The target is a DUF4809 family protein from Vagococcus, possibly a single domain of it.

Target sequence: MKTATITSTMDLTQGGCNACGPVESLLYSMELDQQTLALEELRVSSLVMAIVLHEGWSQAFKVEMIDEYMLYKKGDKEIKLVEDYNQLTYISSTDSITLADNYSDQAELFSQTNRVLTEMFEVAAINFIA

Starting minibinder sequence: RRIAELPVADPARIAPRVFDAVRAQVRRLIRELGARFDLEVTANPERNQYDIDVEGEEDIADRILAHLRDFLARQ

Modelled complex:
């Protein structure tokens, strides 16, 4: 089981207007296989994306008519991701998983991330250390 | 149908964070042009480029490509 170490850093950026003071935000990074991976947010879709790209999956964004979705590919395998406000649906040729993108309980966040990794992407479960 | 390879000068522009920004630009284009096209945007880090496949009316496809090319040049 591989270990992923997540580090957060407080960042202060100028607000969206001149009267606004600095805005606090968290910047994440993840160390996996001795590589530093960028991590936009601590949510299922971001964790899965960083890990599966590291594991050799390619990523595309598609629009068909009015539908938009992400498409992950590796070899003959394709996983479609449909996002709808804090809800994710990962779809393979044989199965689908629907789950929340954000979890207040960090242990649940990592458990759900591992569920997607193992069930949809055939990636071994990760030991997350945050 | 238009197929384009939009090279980037900076390999960091292929990173996942830049790809999310490209996604947001596509959503803006959908709102401006209506959902009158099919689009696929693929990150190609091995070639430092985005591969874009647009299917729709030629002038709409050209506008999409010009917009994305201009956006990527500013990143």
């Amino acid at each position: 089981m591989k270990t992923a170490t997540i580090t957060s850093t407080m960042d202060l950026t100028q607000g969206g207007c001149n009267a606004c003071g600095p805005v606090e935000s968290l910047l994440y990074s993840m160390e996996l296989d001795q590589q530093t991976l960028a991590l936009e947010e601590l949510r299922v879709s971001s964790l899965v994306m960083a890990i599966v790209l590291h594991e050799g999956w390619s990523q595309a964004f598609k629009v068909e008519m009015i539908d938009e979705y992400m498409l992950y590919k590796k070899g003959d395998k394709e996983i479609k991701l449909v996002e709808d406000y804090n809800q994710l649906t990962y779809i393979s040729s044989t199965d689908s998983i629907t789950l929340a993108d954000n979890y207040s309980d960090q242990a649940e966040l990592f458990s759900q991330t591992n569920r997607v990794l193992t069930e949809m992407f055939e990636v071994a479960a990760i030991n997350f250390i945050a | 149908r238009r197929i384009a390879e939009l090279p980037v000068a900076d390999p960091a522009r292929i990173a996942p964070r830049v790809f999310d920004a490209v996604r947001a630009q596509v959503r803006r284009l959908i709102r401006e042009l209506g959902a009158r096209f099919d689009l696929e945007v693929t990150a190609n880090p091995e070639r430092n480029q985005y591969d874009i496949d647009v299917e729709g009316e030629e002038d709409i496809a050209d506008r999409i490509l010009a917009h994305l090319r201009d956006f990527l040049a500013r990143q």

Every structure and outcome here is predicted by computer, and no binding has been measured.

## Candidate 1

Does aspartate in place of the binder's Pro16 compromise binding?

Prediction: No, binding is intact. Pro16, in the first helix, rests against target Met49. Aspartate keeps that contact, touches Glu40, forms a salt bridge with Arg43 and hydrogen-bonds to Ser46. Nonpolar contacts are reshuffled elsewhere, perhaps offsetting these gains. The starting design remains the parent sequence, the best so far.

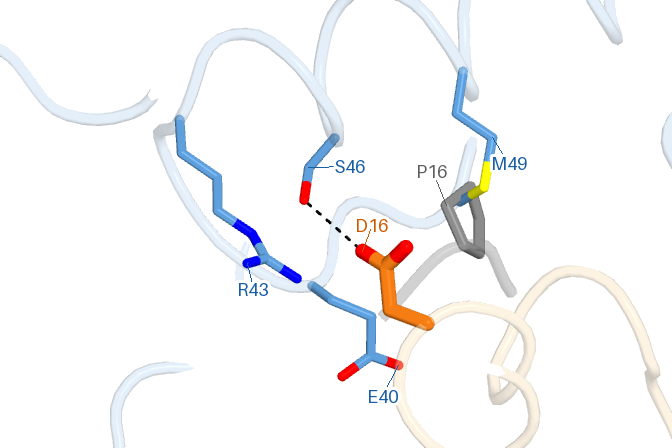
Aspartate (new, orange) in place of Pro16 (old, gray, overlaid on the new pose), with target Glu40, Arg43, Ser46 and Met49 in blue. Each close-up shows one of several predicted models, with close polar atoms joined by dashes; the description keeps to bonds found in a majority of the models.

## Candidate 2

Verdict on histidine in place of the binder's Val41?

Prediction: Strongly detrimental. Val41 lies in the second strand, whose backbone pairs with the target's at Phe61. With histidine, no reliable complex emerges. A polar ring may fit poorly beside the nonpolar Phe61.

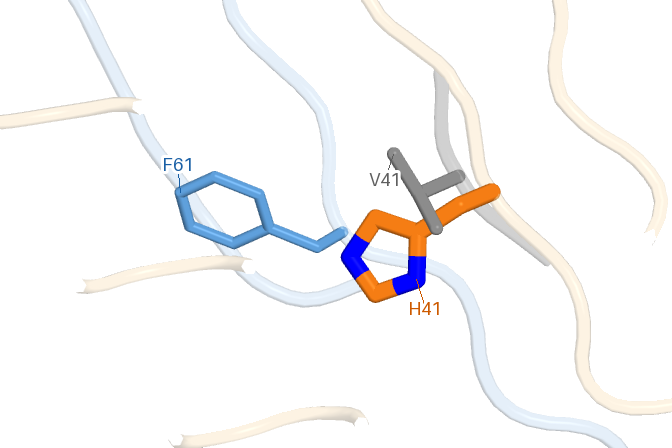
Histidine in place of Val41, overlaid on the earlier pose, with target Phe61.

## Candidate 3

What's the binding verdict on tryptophan in place of the binder's Leu39?

Prediction: Unfavorable, with much weaker binding. Leu39, on the same strand, lies against target Val63 and hydrogen-bonds to it through the backbone. Tryptophan leaves the docking uncertain, plausibly because its bulk keeps the strands apart.

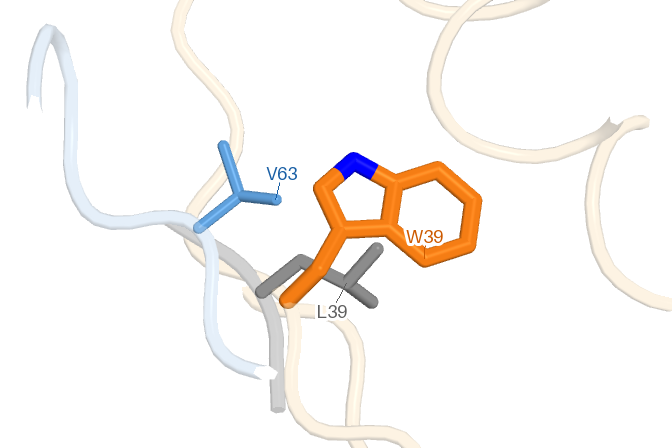
Tryptophan in place of Leu39, with target Val63.

## Candidate 4

Does phenylalanine in place of the binder's Thr42 make a better binder?

Prediction: No, the two are on par. Thr42 touches target Ala60 from the pairing strand, and phenylalanine reaches Ser58 as well. There seems to be room for a ring but little to gain from these small neighbors. The parent sequence stays.

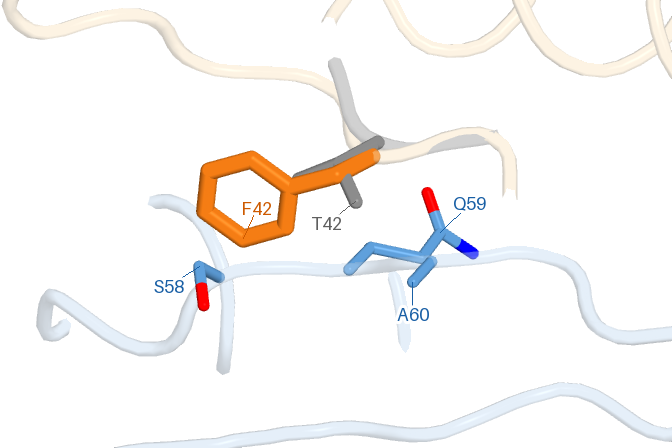
Phenylalanine in place of Thr42, with target Ser58, Gln59 and Ala60.

## Candidate 5

Do glutamate in place of the binder's Asp20 and tyrosine in place of its Leu39 compromise binding?

Prediction: Yes, severely, and no dependable pose remains. Asp20, in the first helix, only grazes target Met49, whereas Leu39 pairs with Val63. The tryptophan result makes the new ring the likelier cause, though the changes are not separated.

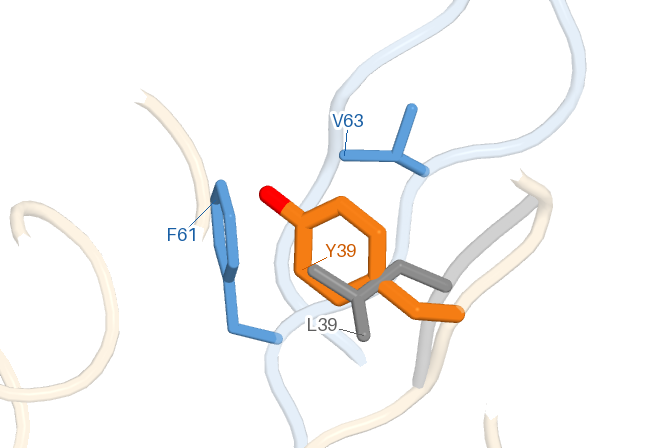
Tyrosine in place of Leu39, with target Phe61 and Val63.

## Candidate 6

Verdict on leucine in place of both Phe19 and Arg23 in the binder's first helix?

Prediction: Detrimental. Phe19 covers target Gln59, Ala60, Phe61 and Met70, while Arg23 lies against Phe61 and Met70 and forms a salt bridge with Glu83. The candidate cannot be placed with confidence. Losing the broad ring, the positive charge or both could be responsible.

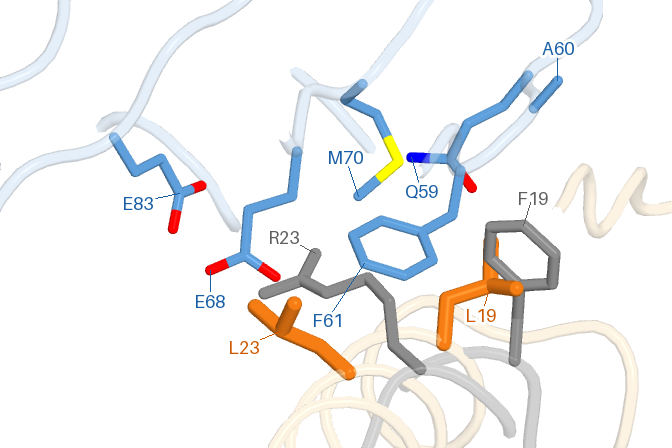
Leucines in place of Phe19 and Arg23, with target Gln59, Ala60, Phe61, Glu68, Met70 and Glu83.

## Candidate 7

What's the binding verdict on isoleucine in place of the binder's Phe19 and tyrosine in place of its Phe37?

Prediction: Unfavorable, with weaker binding and an uncertain pose. Phe37, in a loop, just brushes target Val63 and Met65. Isoleucine may cover the patch around target Phe61 less well than Phe19 does, but the tyrosine could also contribute.

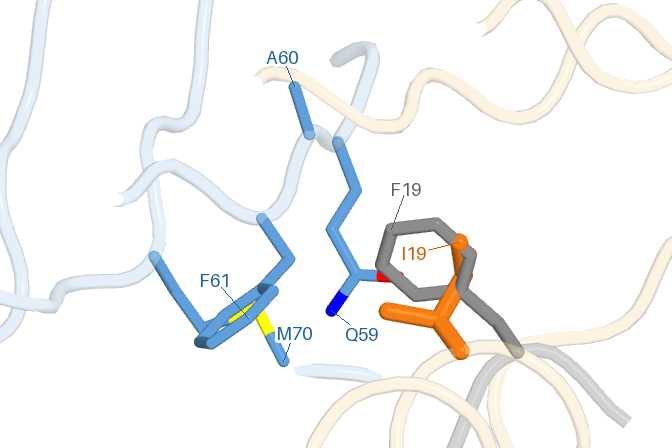
Isoleucine in place of Phe19, with target Gln59, Ala60, Phe61 and Met70.

## Candidate 8

Do asparagine in place of the binder's Arg17 and leucine in place of its Val41 make a better binder?

Prediction: No, it is on par with the parent sequence. On the helix, asparagine still touches target Glu40 but lacks arginine's salt bridge. Leucine preserves the backbone pairing with target Phe61. Both changes may be neutral, or they may cancel; neither is carried forward here.

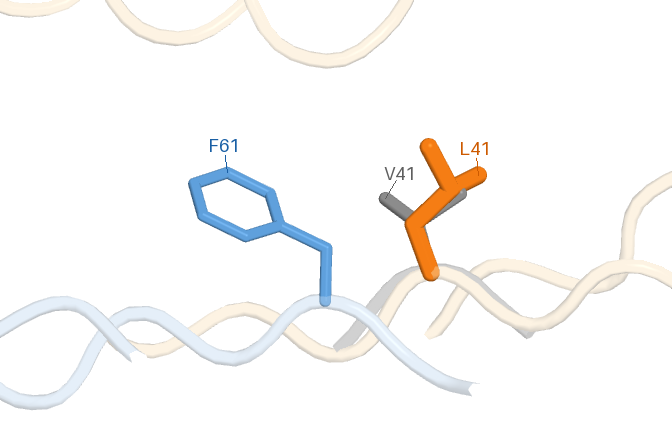
Leucine in place of Val41, with target Phe61.

## Candidate 9

Do tyrosine in place of the binder's Leu39 and aspartate in place of its Val41 compromise binding?

Prediction: Yes, badly. The original residues pair with target Val63 and Phe61, and the candidate finds no convincing pose. Crowding by the ring and a charge beside nonpolar residues are both plausible causes.

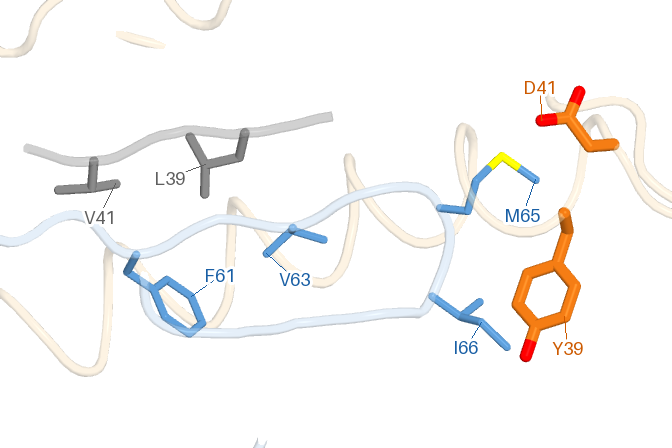
Tyrosine in place of Leu39 and aspartate in place of Val41, overlaid on the earlier pose, with target Phe61, Val63, Met65 and Ile66.

## Candidate 10

Verdict on leucine in place of the binder's Val22 and arginine in place of its Ile30?

Prediction: Beneficial. Both sit in the first helix. Val22 has no consistent target contact, and leucine just reaches target Phe61. Arginine keeps isoleucine's contact with target Val63 and adds a hydrogen bond to the Met65 backbone, a job suited to its long chain and polar tip. Binder Arg23 also gains a salt bridge with target Glu68, while other contacts come and go. Neither change can take sole credit, and both enter the new parent sequence.

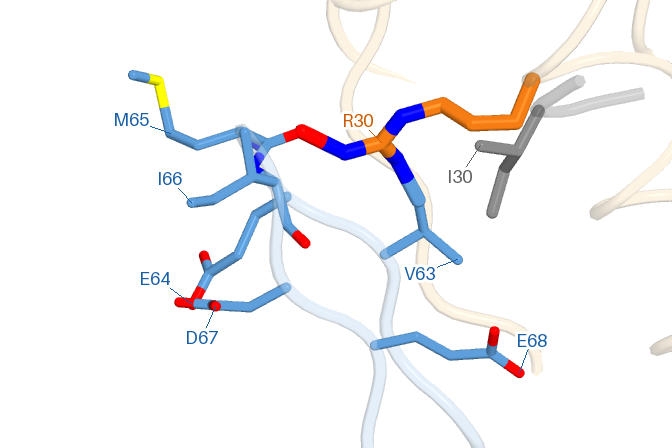
Arginine in place of Ile30, with target Val63 through Glu68.

## Candidate 11

What's the binding verdict on tyrosine in place of both Phe19 and Leu39 in the binder?

Prediction: Unfavorable, with far weaker binding and no trustworthy pose. In the parent sequence, Phe19 covers the target patch around Phe61 and Met70, and Leu39 touches Phe61 while pairing with Val63. Every candidate with a ring at 39 has fared this badly, so the hydroxyl at 19 cannot be judged separately.

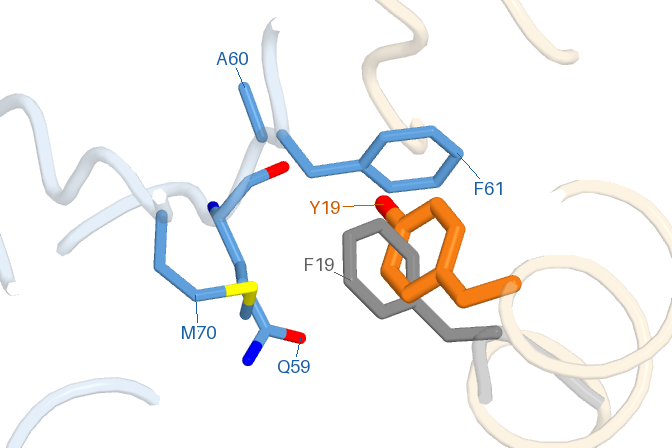
Tyrosine in place of Phe19, overlaid on the earlier pose, with target Gln59, Ala60, Phe61 and Met70.

## Candidate 12

Does leucine in place of the binder's Val41, by itself, make a better binder?

Prediction: Yes, it is the better binder and becomes the parent sequence. The contacts do not explain why: backbone pairing with target Phe61 persists, but valine's packing against it is lost, as are salt bridges to target Glu68 and Lys73 elsewhere. Candidate 8 has a different parent sequence and also carries asparagine at 17, either of which might account for its even result.

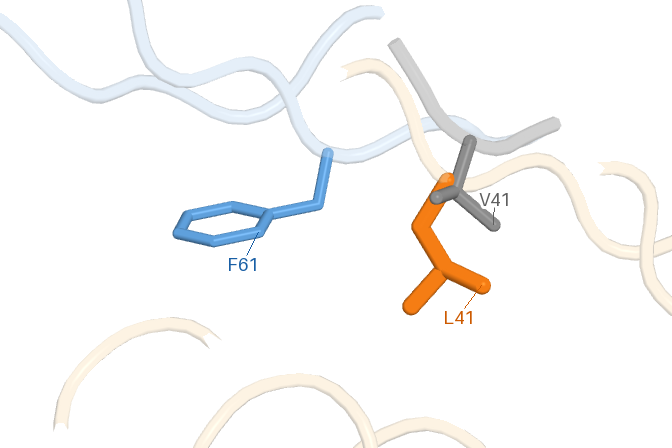
Leucine in place of Val41, with target Phe61.

## Candidate 13

Do threonine in place of the binder's Glu40 and leucine in place of its Ala43 compromise binding?

Prediction: They don't; they strengthen it. Glu40 lies against target Ala60 and Lys62, while threonine, a good strand former, touches Lys62 and hydrogen-bonds to it. Leucine keeps alanine's backbone pairing with target Gln59 and extends to the nonpolar Leu53. Binder Pro16 gains contact with target Leu39 and Ala50, and binder Arg17 with target Ala38, suggesting that the helix settles differently. Both changes join the parent sequence, their separate shares unknown.

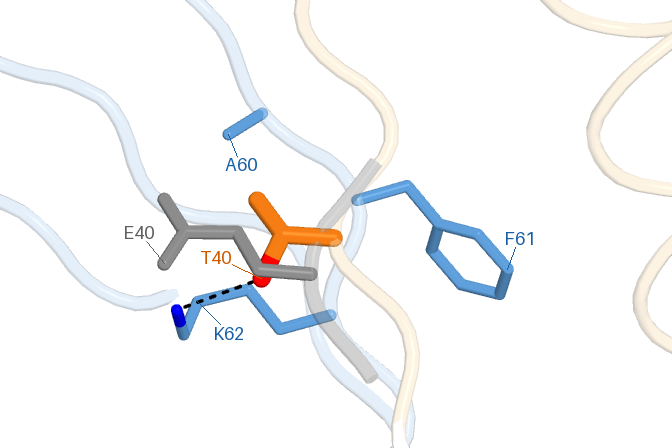
Threonine in place of Glu40, with target Ala60, Phe61 and Lys62.

## Candidate 14

Verdict on leucine in place of the binder's Arg36 and asparagine in place of its Asp38?

Prediction: Neutral. Arg36, in a loop, has no lasting target contact, whereas leucine meets target Met65. On the strand, asparagine keeps aspartate's hydrogen bond to the Met65 backbone but loses contact with Glu64. Binder Phe37 also pairs with target Met65, yet the extra contacts bring no clear gain, and the parent sequence stays.

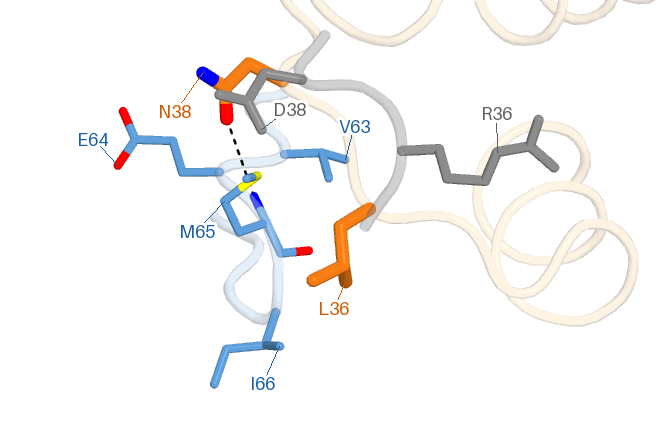
Leucine in place of Arg36 and asparagine in place of Asp38, with target Val63 through Ile66.

## Candidate 15

What's the binding verdict on isoleucine in place of the binder's Leu39 and leucine in place of its Thr42?

Prediction: Unfavorable, with weaker binding. Isoleucine keeps the backbone pairing with target Val63 and adds packing against it, and leucine meets target Ala60 more fully than threonine does. However, binder Pro16 and Arg17 lose their contacts with target Ala38, Leu39 and Ala50, which may outweigh the local gains.

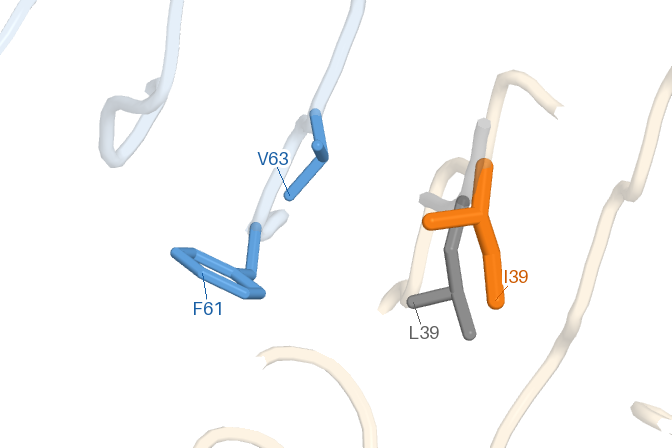
Isoleucine in place of Leu39, with target Phe61 and Val63.

## Candidate 16

Do glutamine in place of the binder's Pro45 and leucine in place of its Ile52 make a better binder?

Prediction: No, a poorer one. Pro45, in a loop, rests on target Leu53, while the flexible, polar glutamine only skims Leu53 and Trp57. Neither residue at 52, in the third strand, consistently touches the target, though an effect through the fold is possible. The helix again loses its hold on target Ala38, Leu39 and Ala50.

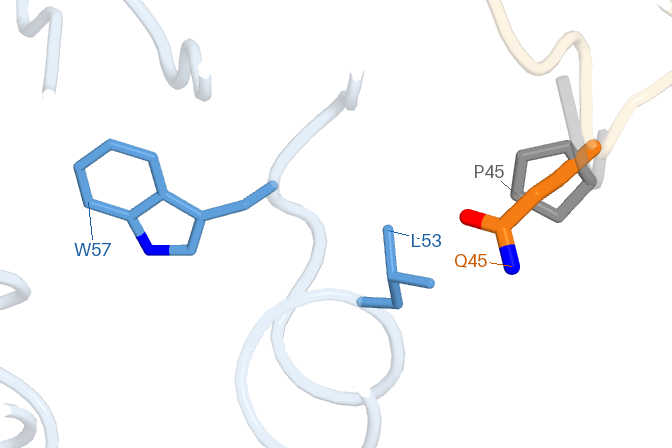
Glutamine in place of Pro45, with target Leu53 and Trp57.

## What this target wants

Candidate 13 is the best overall, with a confidently modelled interface and predicted binding far better than the start. It carries Leu22, Arg30, Thr40, Leu41 and Leu43.

Final sequence: RRIAELPVADPARIAPRVFDALRAQVRRLRRELGARFDLTLTLNPERNQYDIDVEGEEDIADRILAHLRDFLARQ

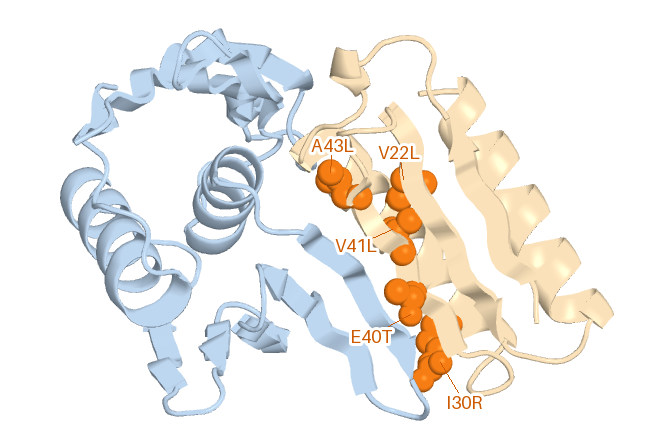
The final complex, with the target pale blue, the binder pale orange and side chains that differ from the start as orange spheres.

The predictions favor a binder strand whose positions 39, 41 and 43 pair with the backbone of target Val63, Phe61 and Gln59. The best design has leucine at all three, with Thr40 hydrogen-bonding to target Lys62 and Asp38 to the Met65 backbone. Binder Leu43 and Pro45 provide nonpolar cover for target Leu53.

Along the helix, the favored design sets Pro16 and Phe19 against the nonpolar surface around target Met49 and Met70, with Val26 on Phe61. Its Arg23 and Arg27 answer the negative charges of target Glu83 and Glu68, and Arg30 reaches the Met65 backbone.

The predictions argue against large rings at binder position 39 and histidine at 41. From paired changes only, they also discourage aspartate at 41 and replacing Phe19, Arg23 or Pro45. Added local contacts do not guarantee stronger predicted binding, particularly when the helix loses contacts elsewhere.